# An Antibody Fv Against an ArsR Family Transcriptional Regulator: Questions and Predictions

Target, an ArsR family transcriptional regulator from Actinomycetes (possibly one domain of it): MSADAVFAALGDPTRRHIVETLAAAPATATVLSKDLPMSRQAVAKHLAMLSAAELVSAERRGRETLYTLRLEPLREVTRWVETVGDEWADRLSRLERAIRD

Starting binder, an antibody Fv with heavy and light variable domains: VH: DVQLQESGPSLVKPSQTLSLTCSVTGDPLTNLAWSWIRKFPGNRLEYMGYVFFSGRTNYNPSLKSRISITRDTSKNQYYLDLNSVTTEDTATYYCANGYLEYWGQGTLVTVSA VL: DIVLTQSPATLSVTPGNSVSLSCRASQSIDFFLHWYQQKSHESPRLLIKFADTLASGIPSRFSGSGSGTDFTLSINSVETEDFGMYFCQQTYSSPSTFGGGTKLEIK

Folding the sequences together gives this model.
Amino acid sequence: MSADAVFAALGDPTRRHIVETLAAAPATATVLSKDLPMSRQAVAKHLAMLSAAELVSAERRGRETLYTLRLEPLREVTRWVETVGDEWADRLSRLERAIRD
Amino acid sequence: DVQLQESGPSLVKPSQTLSLTCSVTGDPLTNLAWSWIRKFPGNRLEYMGYVFFSGRTNYNPSLKSRISITRDTSKNQYYLDLNSVTTEDTATYYCANGYLEYWGQGTLVTVSA
Amino acid sequence: DIVLTQSPATLSVTPGNSVSLSCRASQSIDFFLHWYQQKSHESPRLLIKFADTLASGIPSRFSGSGSGTDFTLSINSVETEDFGMYFCQQTYSSPSTFGGGTKLEIK
Repeated sequence: MSADAVFAALGDPTRRHIVETLAAAPATATVLSKDLPMSRQAVAKHLAMLSAAELVSAERRGRETLYTLRLEPLREVTRWVETVGDEWADRLSRLERAIRD
Repeated sequence: DVQLQESGPSLVKPSQTLSLTCSVTGDPLTNLAWSWIRKFPGNRLEYMGYVFFSGRTNYNPSLKSRISITRDTSKNQYYLDLNSVTTEDTATYYCANGYLEYWGQGTLVTVSA
Repeated sequence: DIVLTQSPATLSVTPGNSVSLSCRASQSIDFFLHWYQQKSHESPRLLIKFADTLASGIPSRFSGSGSGTDFTLSINSVETEDFGMYFCQQTYSSPSTFGGGTKLEIK
């Protein structure tokens, strides 16, 4: 899973809200739609996008699908952010030494 | 292995703010939401609310004007503030993760003059 | 708020016998019903999630069933460590609510 797919999936505020709600408890599109200003079908479309990025897993329960948050793709994003941060720290350290010389 | 522990005063006077701390250990970012639940005398449980790692909250409407749940991620601590308490707020207070799989030991808070 | 009514309030049983505990919701909550055990001086312990799914580390003598408004927790061959309070919880609609509890005690 590339960081690009995760960033694209989480670029929408509604999808971020859905992720936060699922962090508290697994849910169906029906349950999620109770707190969102959109139809159940619109919520299901957002969940499909999150599922394509592997940010949620789906379990069929009768006529409903239960979605559970998956954290594994977020680790790739976290690793990338940490790498960028470490590179900036290294650059600042080299500049500091060069100025003192 | 996730461990939670509540701390704070065991006695609070009416009209004051009840403030509790939940300290979490052993959770390397696998839980993204934290809840407060209380148990009244007589074994009635009430879900009070939760806070997400982003700071976003969801409160029981019965408490919405009095409750604040916050976090300090640098300390891995979560806080409950309940304003304007009365004797009816006497309960055992629990912190838990969002899925209510891990619970603290609970702390009894008595509200009396 | 969704009201969960647990019955009976108290259930006396001889160890080795099987029991069933009831939780009824004031409206349909689909399968969003969870069961907890609480022994004296302990914190609640999740037993069953989503009506019928055994939580991690819970013995197979516990099972759950039901959907909609009527739910059952079953304990096959009750053991002495099973005595205590049992609560149901719904997460279908905010705010989440709990039942009043069933006390399981030794006969």

## What does the site look like?

The structures and the verdicts on binding are all computed; no experiment stands behind them.

Binder residues carry the prefix H: or L: and count sequentially along each chain. Residues without a prefix belong to the target.

The heavy chain covers a helix end and the loop after it: E20, L22, A23, A24, A25 and P26. H:Y99 in CDR-H3 is central, packing on the alanines and P26 and hydrogen bonding to the backbone of L22. The light chain covers T28, V31, K34, R61 and L66. The surface is mostly small and nonpolar, with charges at E20, K34, R61 and E64.

Each mutant below is compared with the parent sequence, meaning the best design so far.

## H:R56→S / H:Y99→W / L:Y92→V

H:R56 (CDR-H2) packs on and hydrogen bonds to H17. H:Y99 holds the alanine stretch, and L:Y92 (CDR-L3) packs on V31 and K34. Is the triple mutant going to bind the target worse?

Prediction: Yes, worse; the parent sequence stays. H:S56 hydrogen bonds to E20 instead, and H:W99 keeps its packing, adding T68 and the backbone of A23. L:V92 only grazes V31 and K34, probably because valine is smaller and lacks a ring.

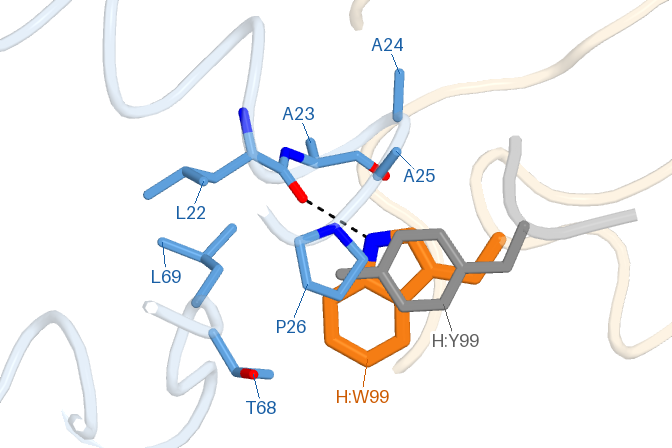
H:Y99→W, with the old side chain in gray, the new one in orange and target residues including L22, A23, A24, P26 and T68 in blue. The close-ups each come from a single predicted structure, whose polar contacts are dashed; only those that persist from model to model count as bonds in the text.

## L:F50→M / L:D52→K

Both residues sit in CDR-L2. L:F50 packs on P26 and L66, and its backbone hydrogen bonds to R61. L:D52 forms a salt bridge with R61. Does this mutant leave binding intact?

Prediction: Yes, essentially untouched; the parent sequence stays. L:M50 keeps every listed contact. L:K52 packs on R61 despite the like charge, which suggests that the salt bridge is not indispensable.

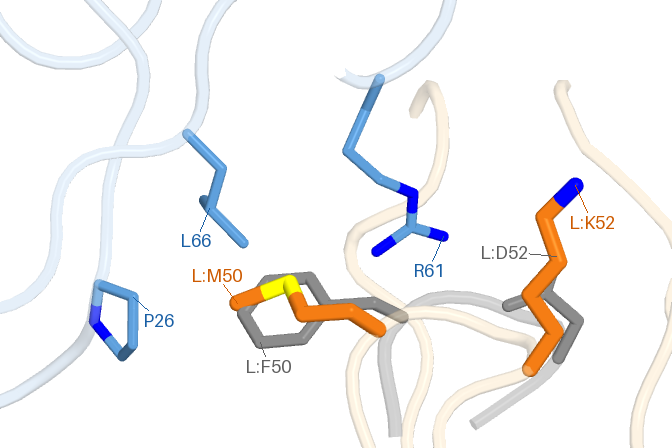
L:F50→M and L:D52→K beside target residues P26, R61 and L66.

## H:Y99→E / L:D30→E / L:Y92→K

H:Y99 and L:Y92 make the contacts described above, while L:D30 (CDR-L1) lies near E64, a like charge. I'm tempted to drop this mutant from the panel. Would that mean missing a better binder?

Prediction: No, drop it; binding declines severely, and the parent sequence stays. The model finds no reliable pose, so there are no new contacts to read. A charged H:E99 probably suits the nonpolar alanines and P26 poorly, but the three edits cannot be separated.

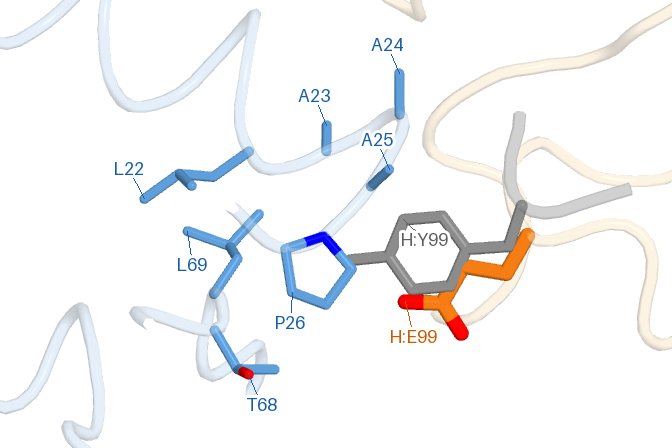
H:Y99→E near target residues L22, A23, A24, A25, P26, T68 and L69.

## H:Y50→F / L:F50→W

H:Y50 (CDR-H2) packs on A24, and L:F50 covers P26 and L66. Classify the effect of this pair on interface affinity: enhancing, neutral, or detrimental?

Prediction: Detrimental, and strongly so; the parent sequence stays. Again no trustworthy pose emerges. Tryptophan's extra bulk may be hard to place at L:50, though nothing here isolates it from the heavy chain edit.

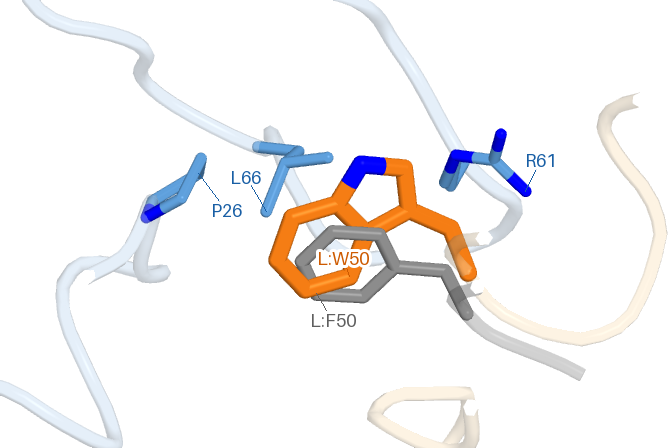
L:F50→W near target residues P26, R61 and L66.

## H:R56→L / L:F31→Y / L:T53→D

H:R56 reaches H17, L:F31 (CDR-L1) packs on R61 and L66, and L:T53 (CDR-L2) makes slight contact with R61. Tell me what this mutant does to affinity for the target.

Prediction: Lowers it; the parent sequence stays. L:D53 gains a salt bridge with R61, but L:Y31 loses L66 and H:L32 loses its packing on A23. H:L56 now packs on E20, where a nonpolar side chain probably does little for the acid's charge.

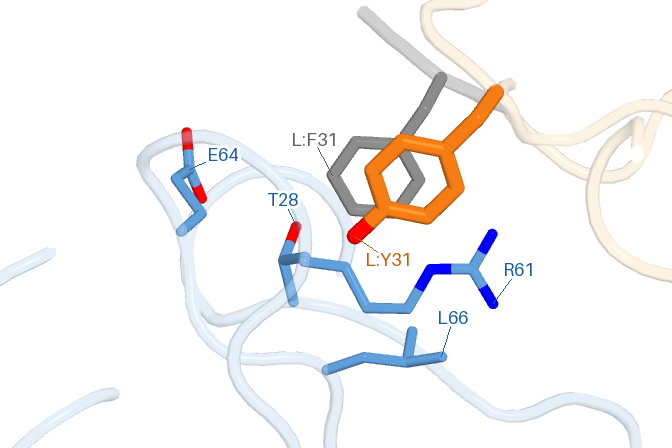
L:F31→Y near target residues T28, R61, E64 and L66.

## H:R56→H / L:D30→Q / L:S96→T

H:R56 still contacts H17, L:D30 still sits near E64, and L:S96 (CDR-L3) has no steady contact. Is the binding of this mutant to the target lower or higher?

Prediction: Higher, and the mutant becomes the new parent sequence. H:H56 packs on and hydrogen bonds to E20, while L:Q30 grazes E64. H:F52 gains V19 and L:T91 gains A25, though H:L32 loses A23 and H:A33 loses A24. Removing the like charge near E64 probably helps, but the edits came together.

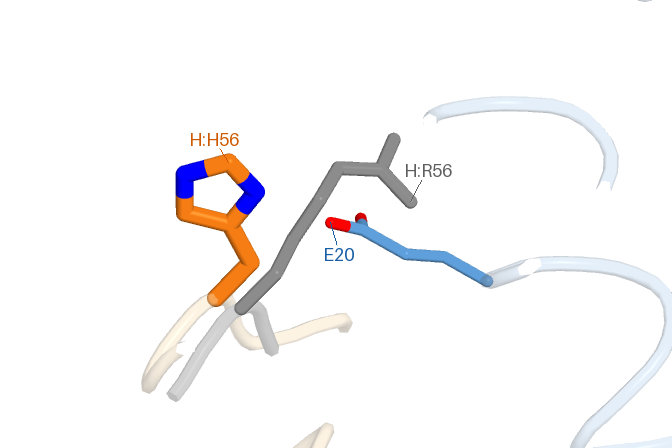
H:R56→H near target residue E20, with the old binder laid onto the new pose.

## H:T30→K / L:F32→N

H:T30 (CDR-H1) touches L71 and R75 lightly. L:F32 (CDR-L1) packs on A27, T28, V31 and L66. Is this mutant going to bind the target worse?

Prediction: No, better; it becomes the new parent sequence. This is despite lost contacts: H:K30 only brushes L71, L:N32 only brushes V31, and H:F52 and L:T91 lose their recent gains. Meanwhile L:Q30 now packs on and hydrogen bonds to E64, and L:F31 adds T28. Those neighboring gains may compensate.

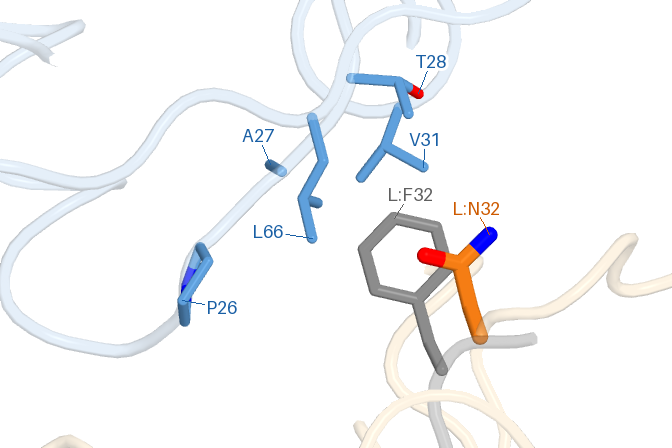
L:F32→N near target residues P26, A27, T28, V31 and L66.

## L:N32→G / L:Y92→H

L:N32 has only its faint contact with V31, while L:Y92 now packs on T30, V31 and K34. Does this mutant leave binding intact?

Prediction: No, it impairs binding; the parent sequence stays. L:G32 touches nothing steadily. L:H92 and L:S93 both hydrogen bond to K34, but L:H92 packs only on V31. The smaller, more polar ring probably covers this patch less well.

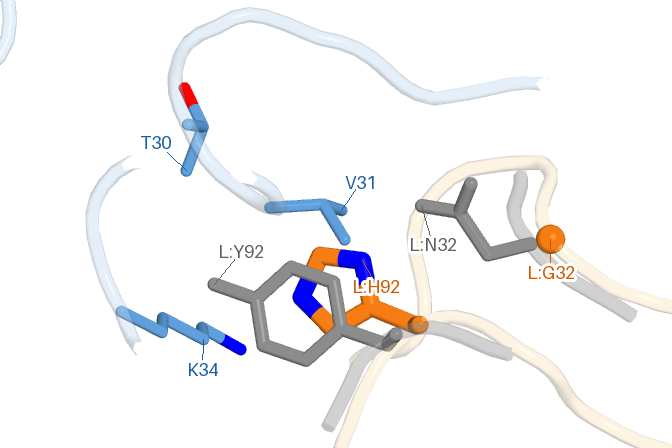
L:Y92→H and L:N32→G near target residues T30, V31 and K34.

## H:N31→H / L:F50→L

H:N31 (CDR-H1) makes marginal contact with L71. L:F50 keeps P26, L66 and its backbone hydrogen bond to R61. Should this mutant be dropped, or would that mean missing a better binder?

Prediction: Drop it; binding declines, and the parent sequence stays. H:H31 loses L71, yet L:L50 preserves all its predecessor's contacts and L:T91 regains A25. The contacts do not really explain the decline.

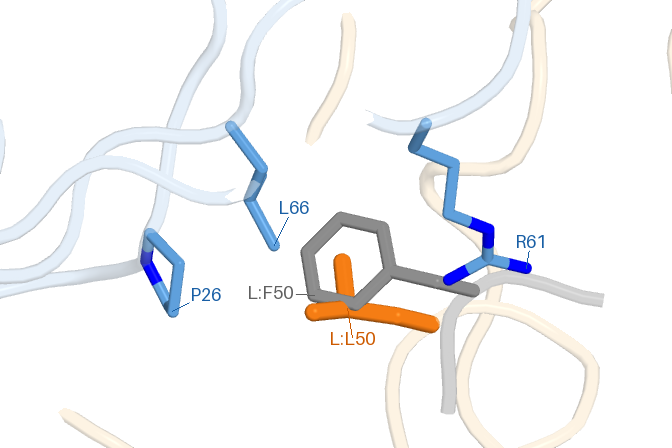
L:F50→L near target residues P26, R61 and L66.

## L:N32→L / L:Y92→F

L:N32 still barely meets V31, and L:Y92 still packs on T30, V31 and K34. Is the effect on interface affinity enhancing, neutral, or detrimental?

Prediction: Enhancing, and the mutant becomes the new parent sequence. L:F92 keeps all three packing partners and adds a backbone hydrogen bond to K34. L:L32 lightly touches P26, T28, V31 and L66, and L:Q30 gains hydrogen bonds to T28 and T30. Nonpolar leucine probably suits V31 and L66 better than asparagine does.

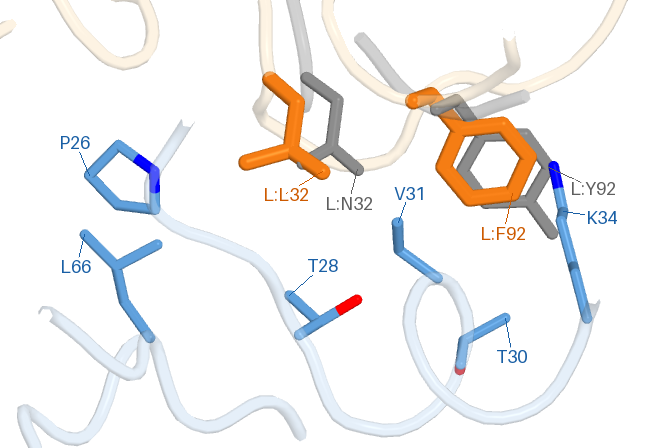
L:Y92→F and L:N32→L near target residues P26, T28, T30, V31, K34 and L66.

## H:S54→T / L:L32→F / L:D52→Y

H:S54 (CDR-H2) lightly meets E20, L:L32 makes its several light contacts, and L:D52 holds the salt bridge with R61. What does this mutant do to affinity for the target?

Prediction: Lowers it, by a wide margin; the parent sequence stays. L:F32 packs more fully, and L:Y52 and L:T53 hydrogen bond to R61. However, H:T54 loses E20 and L:Q30 loses T28 and T30. The bulkier L:F32 may disturb L:Q30, but the edits are not isolated.

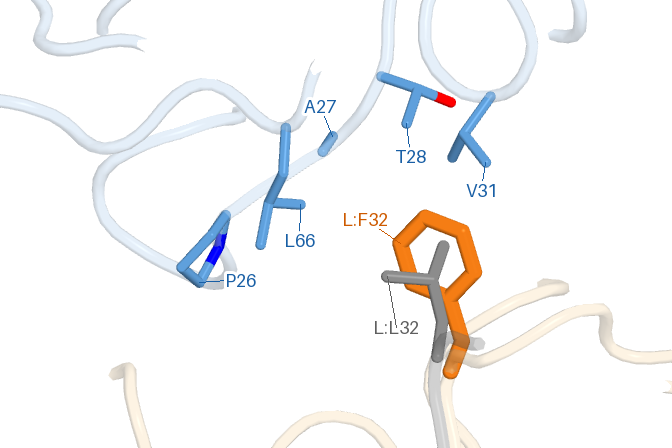
L:L32→F near target residues P26, A27, T28, V31 and L66.

## H:F53→S / L:L32→Y

H:F53 (CDR-H2) has no steady target contact, and L:L32 is as before. Is binding lower or higher after these edits?

Prediction: Much lower; the parent sequence stays. The model settles on no dependable pose, so the contacts cannot explain the drop or say which edit matters more.

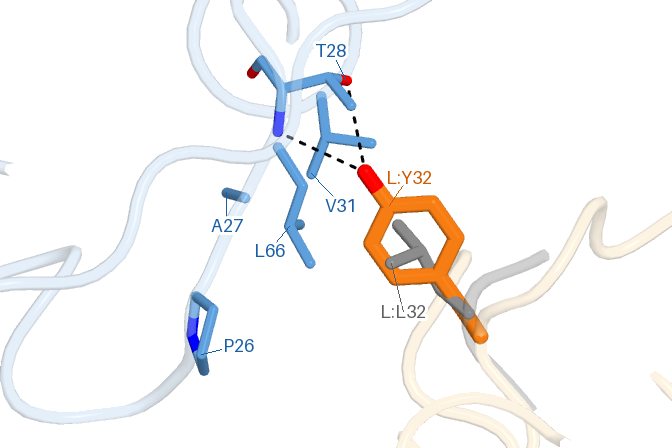
L:L32→Y near target residues P26, A27, T28, V31 and L66.

## H:L29→M / L:F31→W / L:F50→H

H:L29 (CDR-H1) packs on R75, L:F31 on T28, R61, E64 and L66, and L:F50 on P26 and L66. Does the mutant bind the target worse?

Prediction: No, about equally; the parent sequence stays. L:H50 retains its contacts, H:M29 grazes L71 and R75, and H:Y50 gains E20. L:Q30 loses T30, and L:F92 loses its backbone bond to K34. L:W31 gives up only E64, probably because it is still a large aromatic.

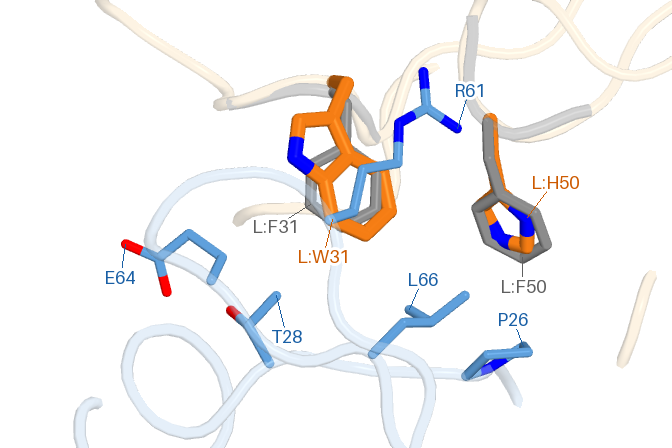
L:F31→W and L:F50→H near target residues P26, T28, R61, E64 and L66.

## H:S54→R / L:L32→E

H:S54 lies lightly against E20, and L:L32 touches P26, T28, V31 and L66. Does this mutant leave binding intact?

Prediction: No, it impairs binding badly; the parent sequence stays. No pose is reliable. A negative charge at L:32 probably sits poorly beside V31 and L66, though H:R54 may contribute too.

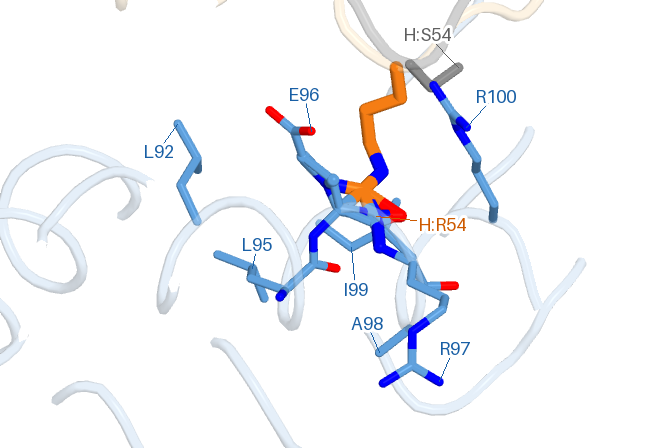
H:S54→R near target residues L92, L95, E96, R97, A98, I99 and R100.

## H:G98→N / L:F31→R / L:D52→N

H:G98 (CDR-H3) skims A23 and A24, L:F31 packs around R61 and L66, and L:D52 pairs with R61. Would dropping this mutant mean missing a better binder?

Prediction: No, drop it; binding falls sharply, and the parent sequence stays. With no secure pose, the cause is unclear. L:R31 would bring a like charge toward R61, a plausible problem.

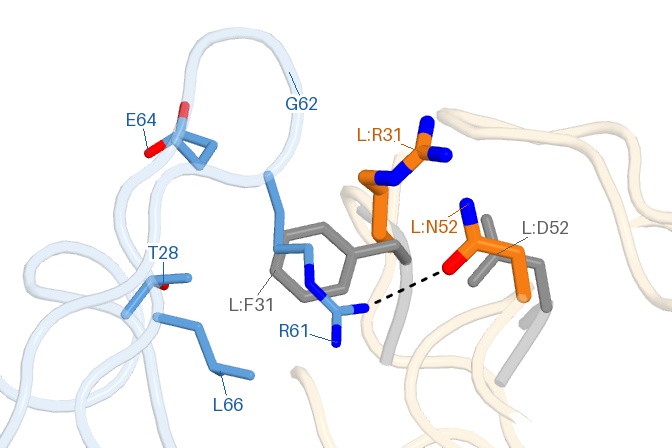
L:F31→R and L:D52→N near target residues T28, R61, G62, E64 and L66.

## L:L32→V / L:D52→S

L:L32 and L:D52 keep the roles just described. How would you classify this pair: enhancing, neutral, or detrimental?

Prediction: Detrimental, by a large margin; the parent sequence stays. L:V32 grazes only V31, probably because it is shorter, and L:S52 swaps the salt bridge for a hydrogen bond. L:Q30, L:T91 and L:F92 also lose contacts. Gains by H:A33 and H:Y99 at A24, and by H:S54 at E20, do not compensate.

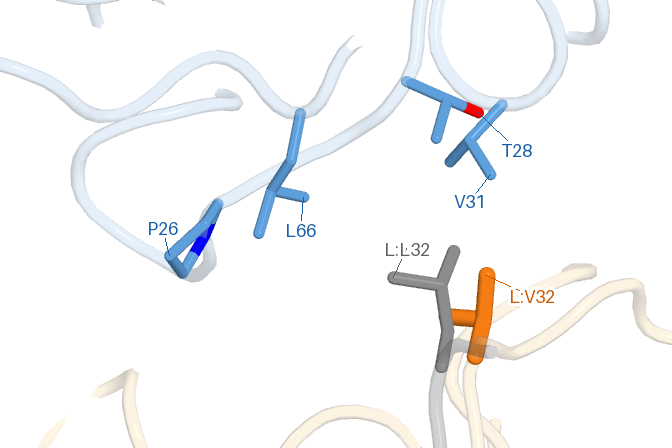
L:L32→V near target residues P26, T28, V31 and L66.

## H:L29→R / H:Y99→W / L:D52→N

H:L29 packs on R75, H:Y99 fills the alanine and P26 patch, and L:D52 pairs with R61. Tell me what this mutant does to affinity for the target.

Prediction: Leaves it about unchanged; the parent sequence stays. H:R29 loses R75, but L:N52 hydrogen bonds to R61. H:W99 bonds to the backbone of L22 and A23 and packs on A24, A25, P26 and T68, so another large aromatic probably serves here.

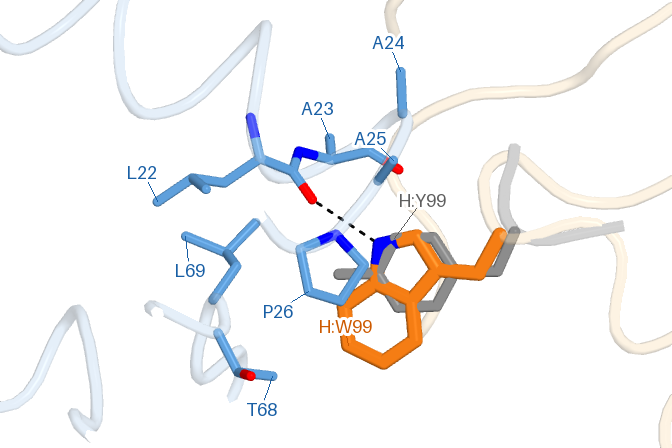
H:Y99→W near target residues L22, A23, A24, A25, P26, T68 and L69.

## Which design comes out best?

The L:N32→L / L:Y92→F mutant is the overall best. Relative to the start, it carries H:T30→K, H:R56→H, L:D30→Q, L:F32→L, L:Y92→F and L:S96→T. Its predicted binding is far better than the start's, with moderate confidence in the modelled interface.

Final binder: VH: DVQLQESGPSLVKPSQTLSLTCSVTGDPLKNLAWSWIRKFPGNRLEYMGYVFFSGHTNYNPSLKSRISITRDTSKNQYYLDLNSVTTEDTATYYCANGYLEYWGQGTLVTVSA VL: DIVLTQSPATLSVTPGNSVSLSCRASQSIQFLLHWYQQKSHESPRLLIKFADTLASGIPSRFSGSGSGTDFTLSINSVETEDFGMYFCQQTFSSPTTFGGGTKLEIK

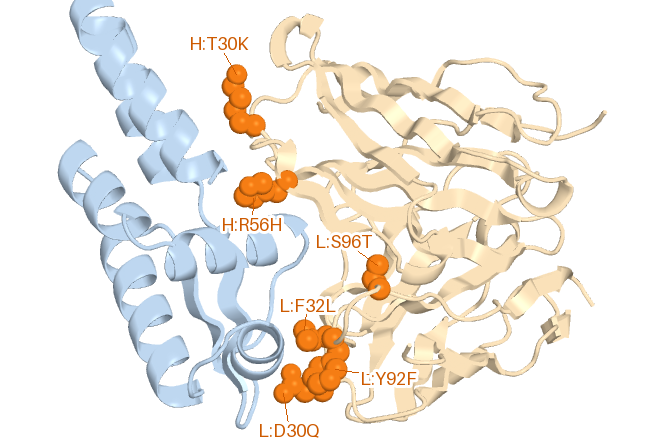
The whole final complex, with the target in pale blue, the binder in pale orange and the side chains that differ from the start as orange spheres.

## What does this target want from a binder?

The predictions favor a large aromatic at H:99 against A23, A24, A25 and P26. Tyrosine is retained, tryptophan appears in one weaker and one equal mutant, and glutamate appears in a failure.

At L:92 they favor a full-sized aromatic over V31 and K34. Phenylalanine came with a gain, while valine, histidine and lysine all came with losses.

L:31 favors an uncharged aromatic near R61 and L66. L:50 tolerates some variety: methionine and histidine came through evenly, leucine and tryptophan did not.

Near the acids, the predictions favor histidine at H:56 for E20 and neutral glutamine at L:30 for E64. At L:32, leucine is the best found, but no simple rule covers the position, since replacing the original phenylalanine with asparagine accompanied a gain. L:D52 pairs well with R61, yet lysine and asparagine each appeared in mutants that held even.

The main things to avoid are charges in the nonpolar patches and shrinking the aromatics at H:99 and L:92. Most edits were tested together, so these are leads rather than isolated effects.